Editing a minibinder against replication protein A

Our target is a domain resembling part of the 70 kDa subunit of replication protein A, which binds single-stranded DNA. The site is a face of beta strands, bordered by loops and a short stretch of helix, where hydrophobic side chains lie among arginines and a lysine.

Here is the target: MQGENNLKPVLQVINIRAIATGNGPSRYRVLMSDGVNTLSSFMLATQLNSLIEEERLSAHCICQVNRYIVNSLKDGRRVIILMDLDVLKTADVVGANIGNPVPYNEGKGLPTDNRIV

And here is our starting binder, 80 residues with three helices: SADIEEEFERLMRKYRRDYERIAERTGTVNEFLKRIQSYAERNFSGEDRRAFERAFFFYLDYMVEFYDRMQRLRRRRRNQ

This is the structural model for those sequences.
């Protein structure tokens, strides 16, 4: 599902994983949850790395996604680049995963009504 | 591996004018990214094709920043 132009979804960070990509800034994949599903196709724009370095963006925190880019590759993979985030509640305030989210089942042709909002 | 950012930067230097031409012909960043991917698929060979496939996925934010800069430059030219 492509992201929508005007939506600014509120999501919880479940896990952040550094990826080795070169000698430049670190790259991070982010697993996020809407309370029902988790989706691992997010990647943090390097301009937002300071949120991690300043310990504002970490597992459990709640953030609002103000800008993101969805790119669909020819092989069917999707990546969502998080370009602008606001941390609404820090990890120590939230303390746990909200709900009981399960991985989004992206089996070919299996649509769900759960939105990444 | 450790050189994916360098692969991205090499392709950016080599194909800058082509990327600029594509950016000038597109109205949205999503259209631009799609056109860049199609351009590379049709025009990059061997080593450049493999480098693009590794690097593009990880550096979409840099491509977005490039597009945004190009659009700011186009706006300034209209205001002159």
């Amino acid at each position: 599902m492509q992201g929508e132009n005007n939506l600014k979804p509120v999501l919880q960070v479940i896990n952040i994983r550094a990826i080795a990509t070169g000698n430049g800034p670190s790259r991070y994949r982010v697993l996020m949850s809407d309370g029902v599903n988790t989706l691992s196709s997010f990647m943090l724009a390097t301009q937002l790395n300071s949120l991690i370095e300043e310990e504002r963006l970490s597992a459990h925190c709640i953030c609002q996604v103000n800008r993101y880019i969805v790119n669909s590759l020819k092989d069917g993979r999707r990546v969502i680049i998080l370009m602008d985030l606001d941390v609404l509640k820090t990890a120590d305030v939230v303390g746990a995963n909200i709900g009981n989210p399960v991985p989004y089942n992206e089996g070919k042709g299996l649509p769900t009504d759960n939105r990444i909002v | 591996s450790a050189d994916i950012e360098e692969e991205f930067e090499r392709l950016m230097r080599k194909y800058r004018r082509d990327y600029e031409r594509i950016a000038e012909r597109t109205g949205t960043v999503n259209e631009f990214l799609k056109r860049i991917q199609s351009y590379a698929e049709r025009n990059f060979s061997g080593e450049d094709r493999r480098a693009f496939e590794r690097a593009f996925f990880f550096y979409l934010d840099y491509m977005v920043e490039f597009y945004d800069r190009m659009q700011r430059l186009r706006r300034r030219r209209r205001n002159q």

Every structure and binding outcome we discuss is computed by a model, not measured. Each round edits the best design so far, which we call the parent sequence.

1. We begin with p.Ser38Asp in the binder's second helix, where serine has no lasting contact with the target. The edit leaves a much stronger predicted binder. Asp38 forms a salt bridge with the target's Lys74, and binder Gln37 gains a hydrogen bond to the target's Asn71. An acid beside that lysine probably helps secure the helix. This becomes the parent sequence.

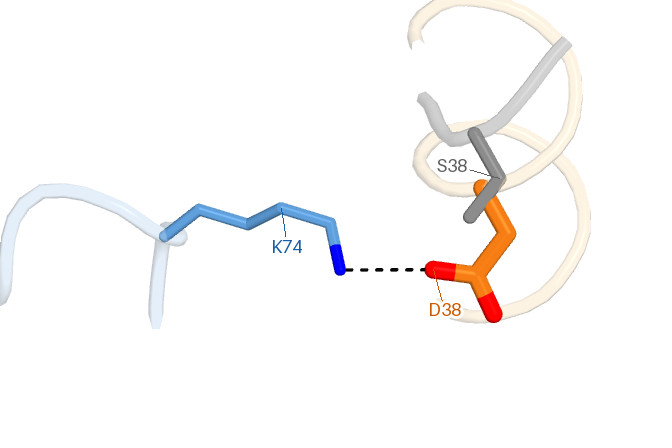
The edit p.Ser38Asp beside Lys74, with the old side chain gray, the new one orange and target residues blue. In every panel, a dashed line is a polar contact in that particular model; the text counts only contacts that most of the models share.

2. Next come p.Glu41Ala and p.Asp61Met. Glu41 also pairs with the target's Lys74, while Asp61, in the third helix, pairs with its Arg27 and hydrogen-bonds to its Thr46 backbone. With these edits, the binder is expected to bind far less tightly. The model cannot place it reliably. Both edits remove an acid facing a positive charge, and either could be responsible.

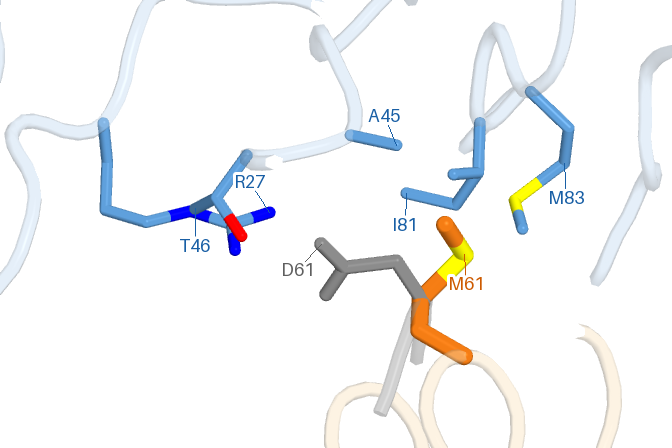
The edit p.Asp61Met, laid onto the earlier pose, near target Arg27, Ala45 and Thr46.

3. Now we try p.Glu5Arg with p.Glu41Ile. Glu5, in the first helix, hydrogen-bonds to the backbone of the target's Thr21 and Gly24; Glu41 meets its Lys74. This variant looks like a much worse binder than the parent sequence. No dependable arrangement emerges. Arginine may suit that loop poorly, and isoleucine cannot form a salt bridge.

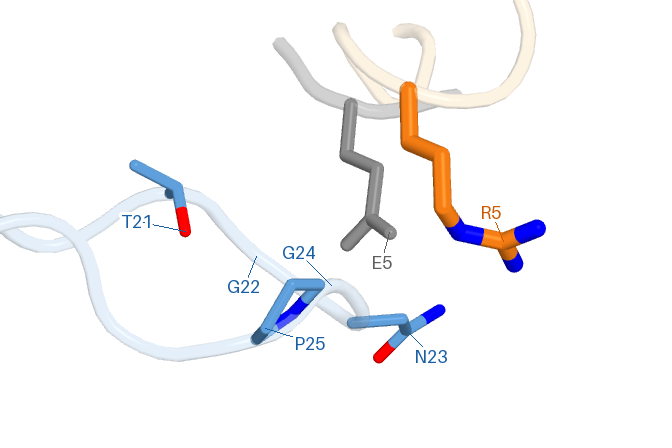
The edit p.Glu5Arg beside the target stretch from Thr21 to Pro25.

4. Two changes are made to the binder: p.Glu5Asp, at that same loop, and p.Phe57Val, whose ring rests against the target's Met43, Leu73, Arg77 and Val79. The predicted outcome for binding is a steep decline. The binder's placement is uncertain, so no contacts explain it. Shortening both side chains may loosen this particular parent too much.

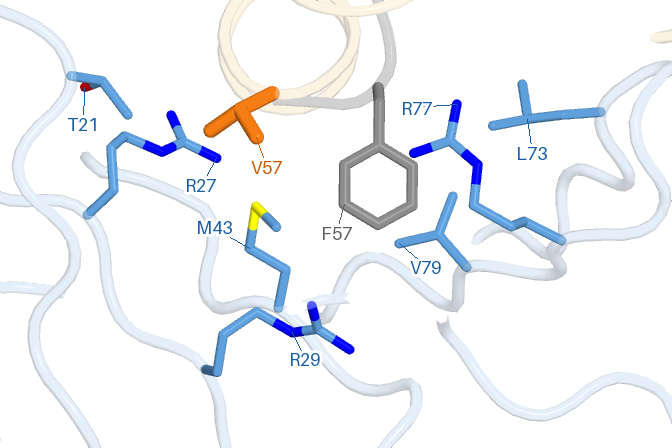
The edit p.Phe57Val, laid onto the earlier pose, near target Met43, Leu73, Arg77 and Val79.

5. Here p.Phe57Val returns, with p.Lys34Gln. Phe57 occupies the patch we just saw, and Lys34, in the second helix, has no regular partner. The pair leaves a stronger predicted binder. Val57 keeps the target's Leu73 and Val79, while binder Gln34 and Gln37 hydrogen-bond to the target's Ser72 backbone. Perhaps the smaller residue lets the second helix settle closer, or shedding a positive charge helps near Lys74. We cannot divide the credit, and both edits carry forward.

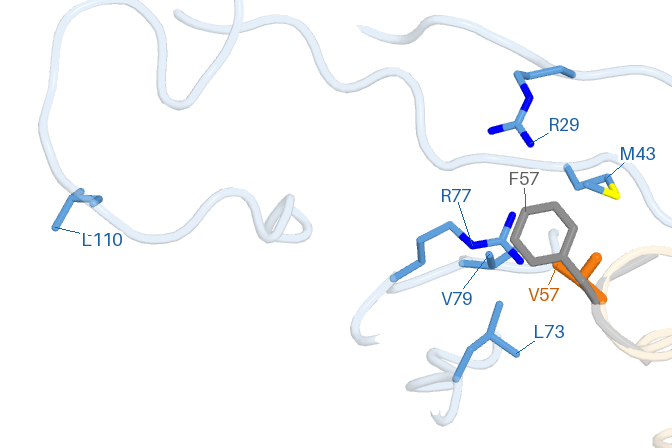
The edit p.Phe57Val among target Met43, Leu73, Arg77 and Val79.

6. We turn to p.Leu60Glu and p.Asp61Met. Leu60 lies against the target's Asn71, Val79 and Ile81, and Asp61 holds its Arg27 and Thr46. With these edits, the binder is expected to bind much less tightly. The model finds no convincing fit. We have put a charge on a largely hydrophobic patch and removed one from a salt bridge, and both are plausible costs.

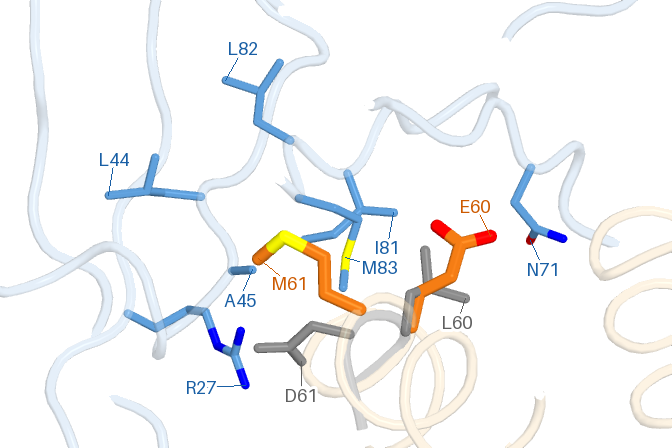
The edits p.Leu60Glu and p.Asp61Met, laid onto the earlier pose, near target Arg27, Asn71 and Ile81.

7. Consider p.Gln37Glu with p.Phe58Leu. Gln37 hydrogen-bonds to the target's Asn71 and the backbone of its Ser72 and Lys74; Phe58 covers its Ile19, Thr21 and Met43. The variant looks like a far worse binder than the parent sequence. Leu58 keeps the same partners, but Glu37 loses the hydrogen bonds, and the first helix loses its own to the target. Glutamate cannot donate hydrogen bonds as glutamine does, which may matter, though leucine's smaller surface could too.

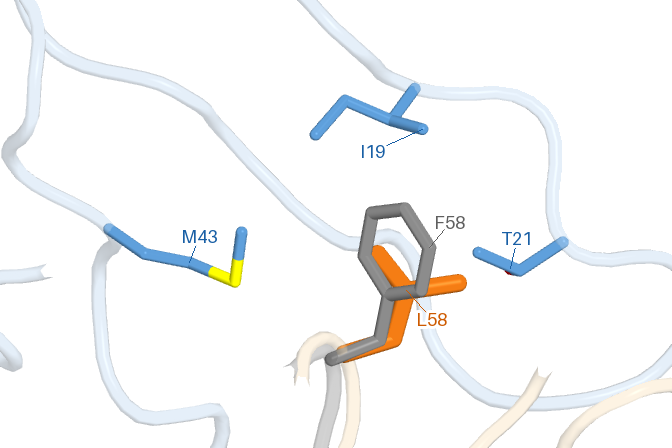
The edit p.Phe58Leu against target Ile19, Thr21 and Met43.

8. The binder now receives p.Glu41Ile and p.Asp61Tyr, replacing the acids paired with the target's Lys74 and Arg27. The computed outcome for binding is a large decline. The binder sits differently, with Ile41 against the target's Asn5 to Leu7, and Tyr61 against its Tyr104 and Glu106. Those acids probably help specify where it docks.

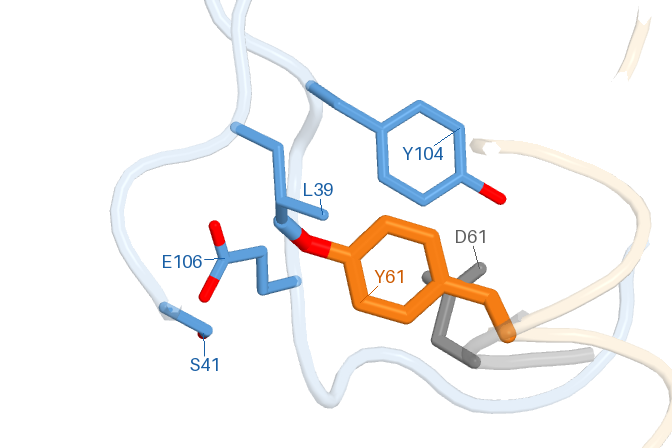
The edit p.Asp61Tyr, with the old binder laid onto the new pose, near target Tyr104 and Glu106.

9. Next are p.Leu33Ser and p.Tyr59Ser. Leu33 leans on the target's Asn71; Tyr59 hydrogen-bonds to its Thr21 and lies along its Arg27. These edits leave a much weaker predicted binder. Ser33 gains a hydrogen bond to Asn71, but Ser59 only grazes Arg27, and the first helix lets go of Thr21. The new polar contact apparently cannot repay the lost bulk.

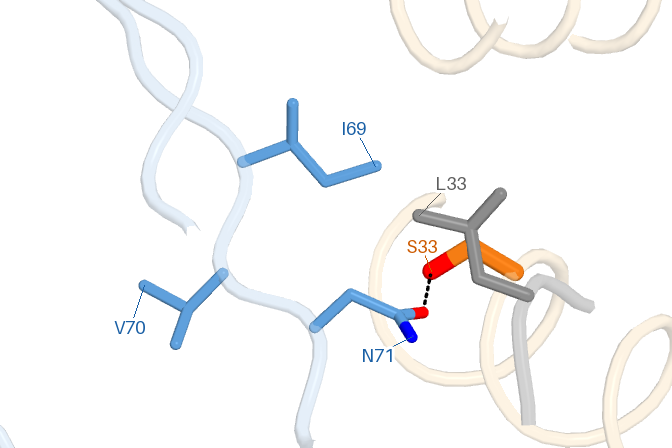
The edit p.Leu33Ser beside target Ile69, Val70 and Asn71.

10. Now a single edit, p.Leu60Phe, at the leucine touching the target's Asn71, Val79 and Ile81. With it, the binder is expected to bind far less tightly. Phenylalanine reaches the same residues, yet binder Ile4 and Glu5 lose their backbone bonds to the target's Thr21. The larger ring may prop the binder away, disturbing contacts some distance off.

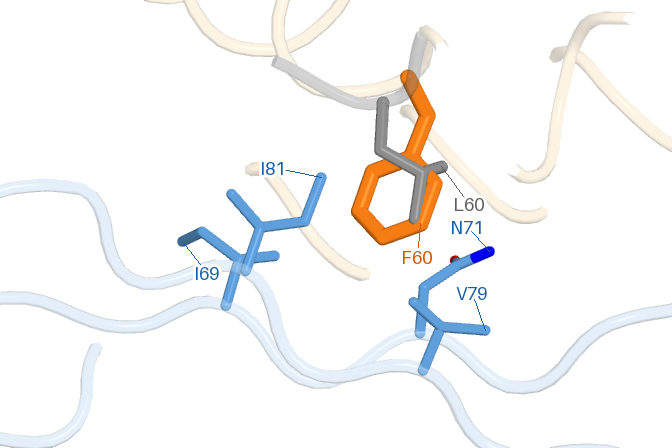
The edit p.Leu60Phe among target Ile69, Asn71, Val79 and Ile81.

11. We try p.Asn30Thr with p.Val64Asp. Asn30 brushes the target's Ile69 and Val70, and Val64 touches its Met83. This variant looks like a much worse binder than the parent sequence. Asp64 forms a salt bridge with the target's Arg67 but also lies against Ile69 and Met83, while Thr30 just skims its Glu4. Burying an acid there may cost more than the bridge returns, though the threonine could contribute.

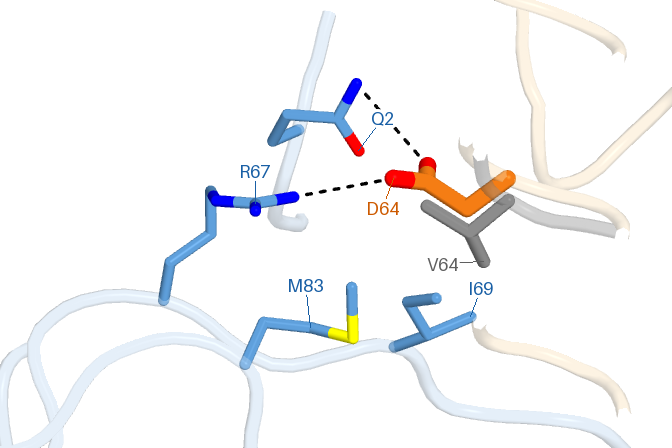
The edit p.Val64Asp near target Arg67, Ile69 and Met83.

12. The changes here are p.Ile4Met and p.Gln37Ser. Ile4 rests on the target's Thr21 and shares a backbone hydrogen bond with it; Gln37 grips its Asn71 to Lys74 stretch. The predicted outcome for binding is a sharp decline. The binder shifts, Met4 has no consistent partner, and Ser37 only grazes the target's Gln2. Serine is probably too short for glutamine's job, although both anchors change together.

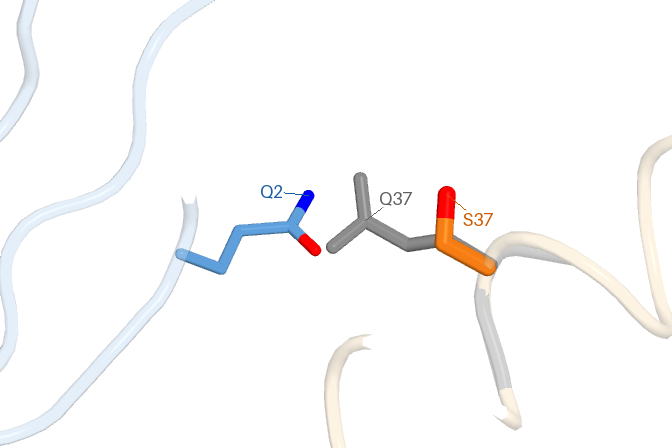
The edit p.Gln37Ser, with the old binder laid onto the new pose, near target Gln2.

13. Now p.Val64Ile enlarges the binder residue touching the target's Met83. The edit leaves a binder predicted to be about equally good. Ile64 also reaches the target's Ile69 and Ile81, while binder Asp61 loses touch with Ile81 and Met83. Gains and losses seem to cancel, and we keep valine.

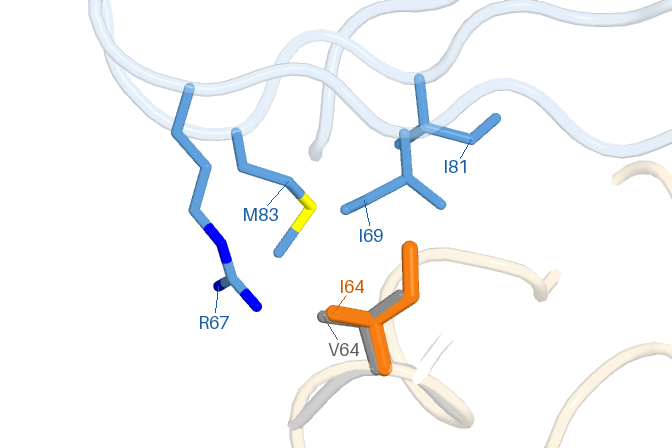
The edit p.Val64Ile among target Arg67, Ile69, Ile81 and Met83.

14. We combine p.Glu5Asp with p.Glu65Arg. Glu5 bonds to the backbone of the target's Thr21 and Gly24, and Glu65 lies against its Met83. With these edits, the binder is expected to bind more tightly. Asp5 hydrogen-bonds to Thr21 and the backbone from Gly22 to Gly24, while Arg65 bonds to the target's Gln47. The shorter acid may draw the loop closer, though either edit could supply the gain. Both carry forward. Notice that Asp5 and Val57 fared badly together in round 4, so their value seems to depend on the surrounding sequence.

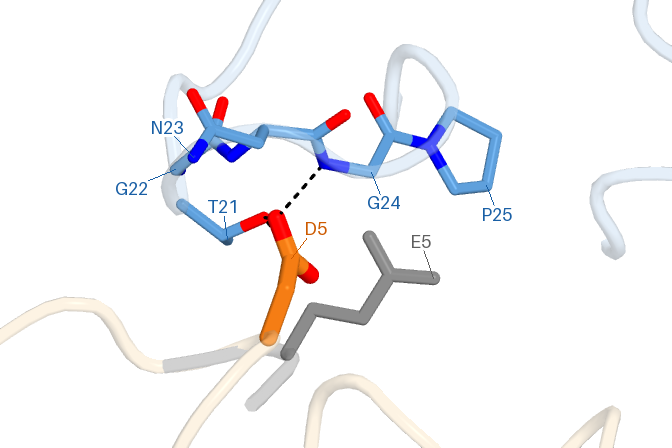
The edit p.Glu5Asp beside the target stretch from Thr21 to Pro25.

15. Next come p.Ile4Arg and p.Asp61Glu. Ile4 sits on the target's Thr21, and Asp61 links its Arg27 and Thr46. The variant looks like a far worse binder than the parent sequence. Its position cannot be modelled with assurance. Glutamate keeps the charge, so either side-chain length matters at 61, or arginine is unwelcome at 4, or both.

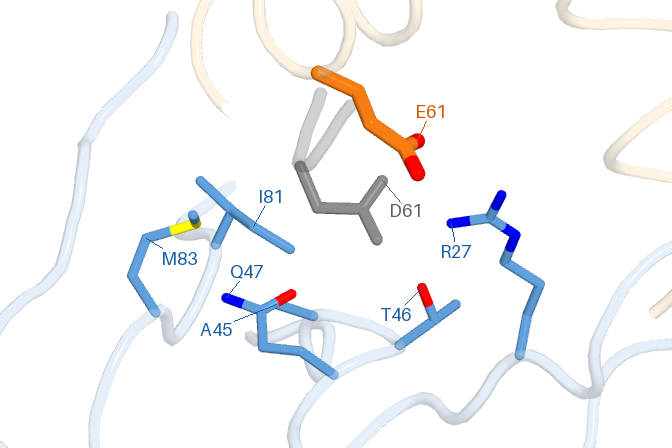
The edit p.Asp61Glu, laid onto the earlier pose, near target Arg27, Ala45 and Thr46.

16. We make the changes p.Val57Phe and p.Asp61Asn. Val57 touches the target's Leu73 and Val79, while Asp61 still holds its Arg27 and Thr46. The computed outcome for binding is a large decline. No trustworthy complex appears. Asparagine keeps the shape but drops the charge, a likely cost, though the restored ring may no longer fit.

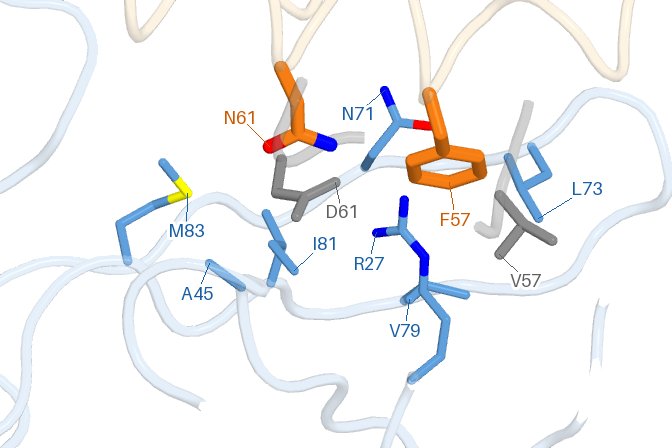
The edits p.Val57Phe and p.Asp61Asn, laid onto the earlier pose, near target Arg27, Leu73 and Val79.

17. Now take p.Phe56Ile and p.Val64Gln. Phe56 meets the target's Leu73, and Val64 its Ile69 and Met83. The pair leaves a much weaker predicted binder. The model settles on no clear arrangement. Glutamine brings a polar group to a hydrophobic patch, and isoleucine may not reach as the ring does.

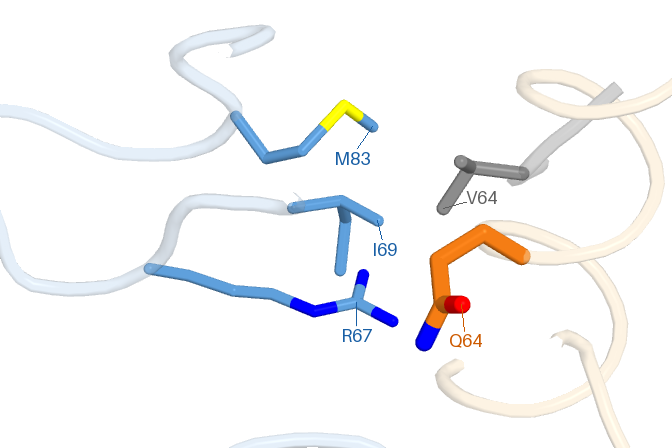
The edit p.Val64Gln, laid onto the earlier pose, near target Arg67, Ile69 and Met83.

18. We try p.Asn30His with p.Leu60Trp. Asn30 now hydrogen-bonds to the target's Val70 backbone, and Leu60 lies on its Asn71, Val79 and Ile81. With these edits, the binder is expected to bind far less tightly. His30 preserves the bond, but Trp60 trades Val79 for Leu73, and binder Asp5 loses its hold on the target's Thr21. This echoes round 10, suggesting that bulk at 60 unseats the first helix.

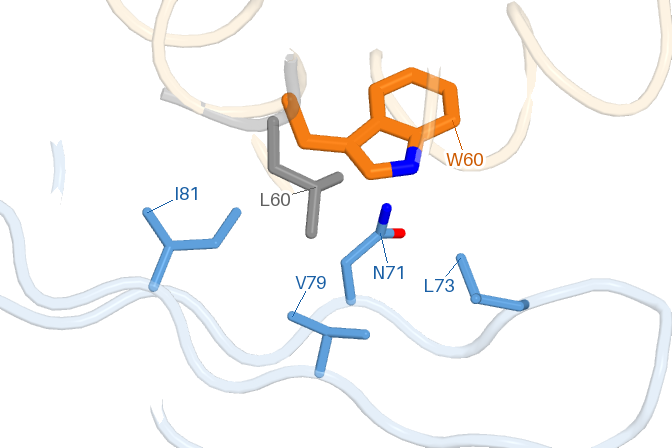
The edit p.Leu60Trp among target Asn71, Leu73, Val79 and Ile81.

19. Here p.Asn30His joins p.Gln37Val. Asn30 bonds to the target's Val70, and Gln37 to its Asn71, Ser72 and Lys74. This variant looks like a much worse binder than the parent sequence. Its docking is unresolved. Valine's side chain cannot hydrogen-bond, which makes it a natural suspect, but histidine is never tested alone.

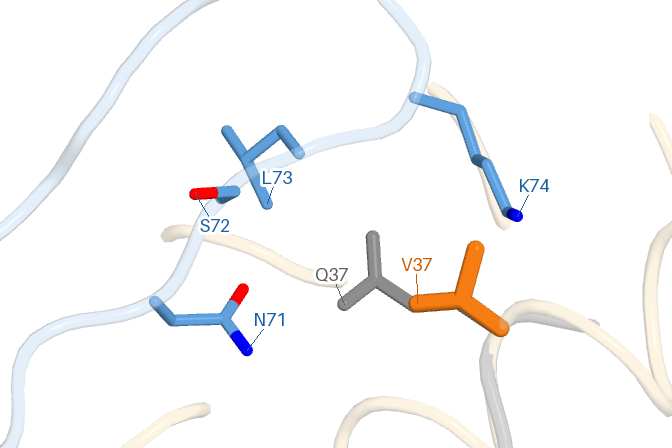
The edit p.Gln37Val, laid onto the earlier pose, beside target Asn71 to Lys74.

Our best design is therefore the one from round 14, carrying p.Glu5Asp, p.Lys34Gln, p.Ser38Asp, p.Phe57Val and p.Glu65Arg. It is predicted to bind far better than the start, with a confidently modelled interface.

Its sequence is: SADIDEEFERLMRKYRRDYERIAERTGTVNEFLQRIQDYAERNFSGEDRRAFERAFVFYLDYMVRFYDRMQRLRRRRRNQ

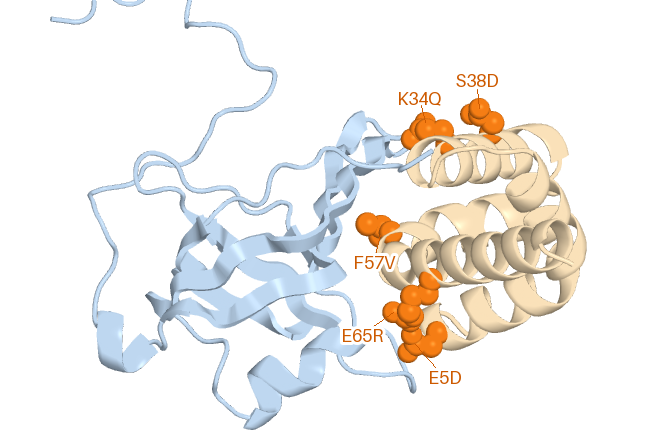
The final complex, with the target pale blue, the binder pale orange and side chains that differ from the start as orange spheres.

So what does this target want? The predictions favor a well-fitted hydrophobic center in the binder's third helix. Val57 and Leu60 cover the target's Leu73, Val79 and Ile81, and Phe58 covers its Ile19 and Met43. At 64, valine or isoleucine serves against Ile69 and Met83.

Around that center, they favor acids facing the target's positive charges: Asp38 and Glu41 at Lys74, Asp61 at Arg27, and the untested Asp68 at Arg67. They also favor hydrogen bonds to exposed target backbone, from Gln34 and Gln37 around Ser72, and from Ile4 and Asp5 along Thr21 to Gly24, with Arg65 reaching the target's Gln47 nearby.

The predictions argue against aromatic or charged side chains at binder position 60, polar ones at 64, and replacing Gln37, Glu41 or Asp61. Most of those warnings rest on paired edits; the firmest single lessons are to put aspartate at 38 and to keep phenylalanine out of 60.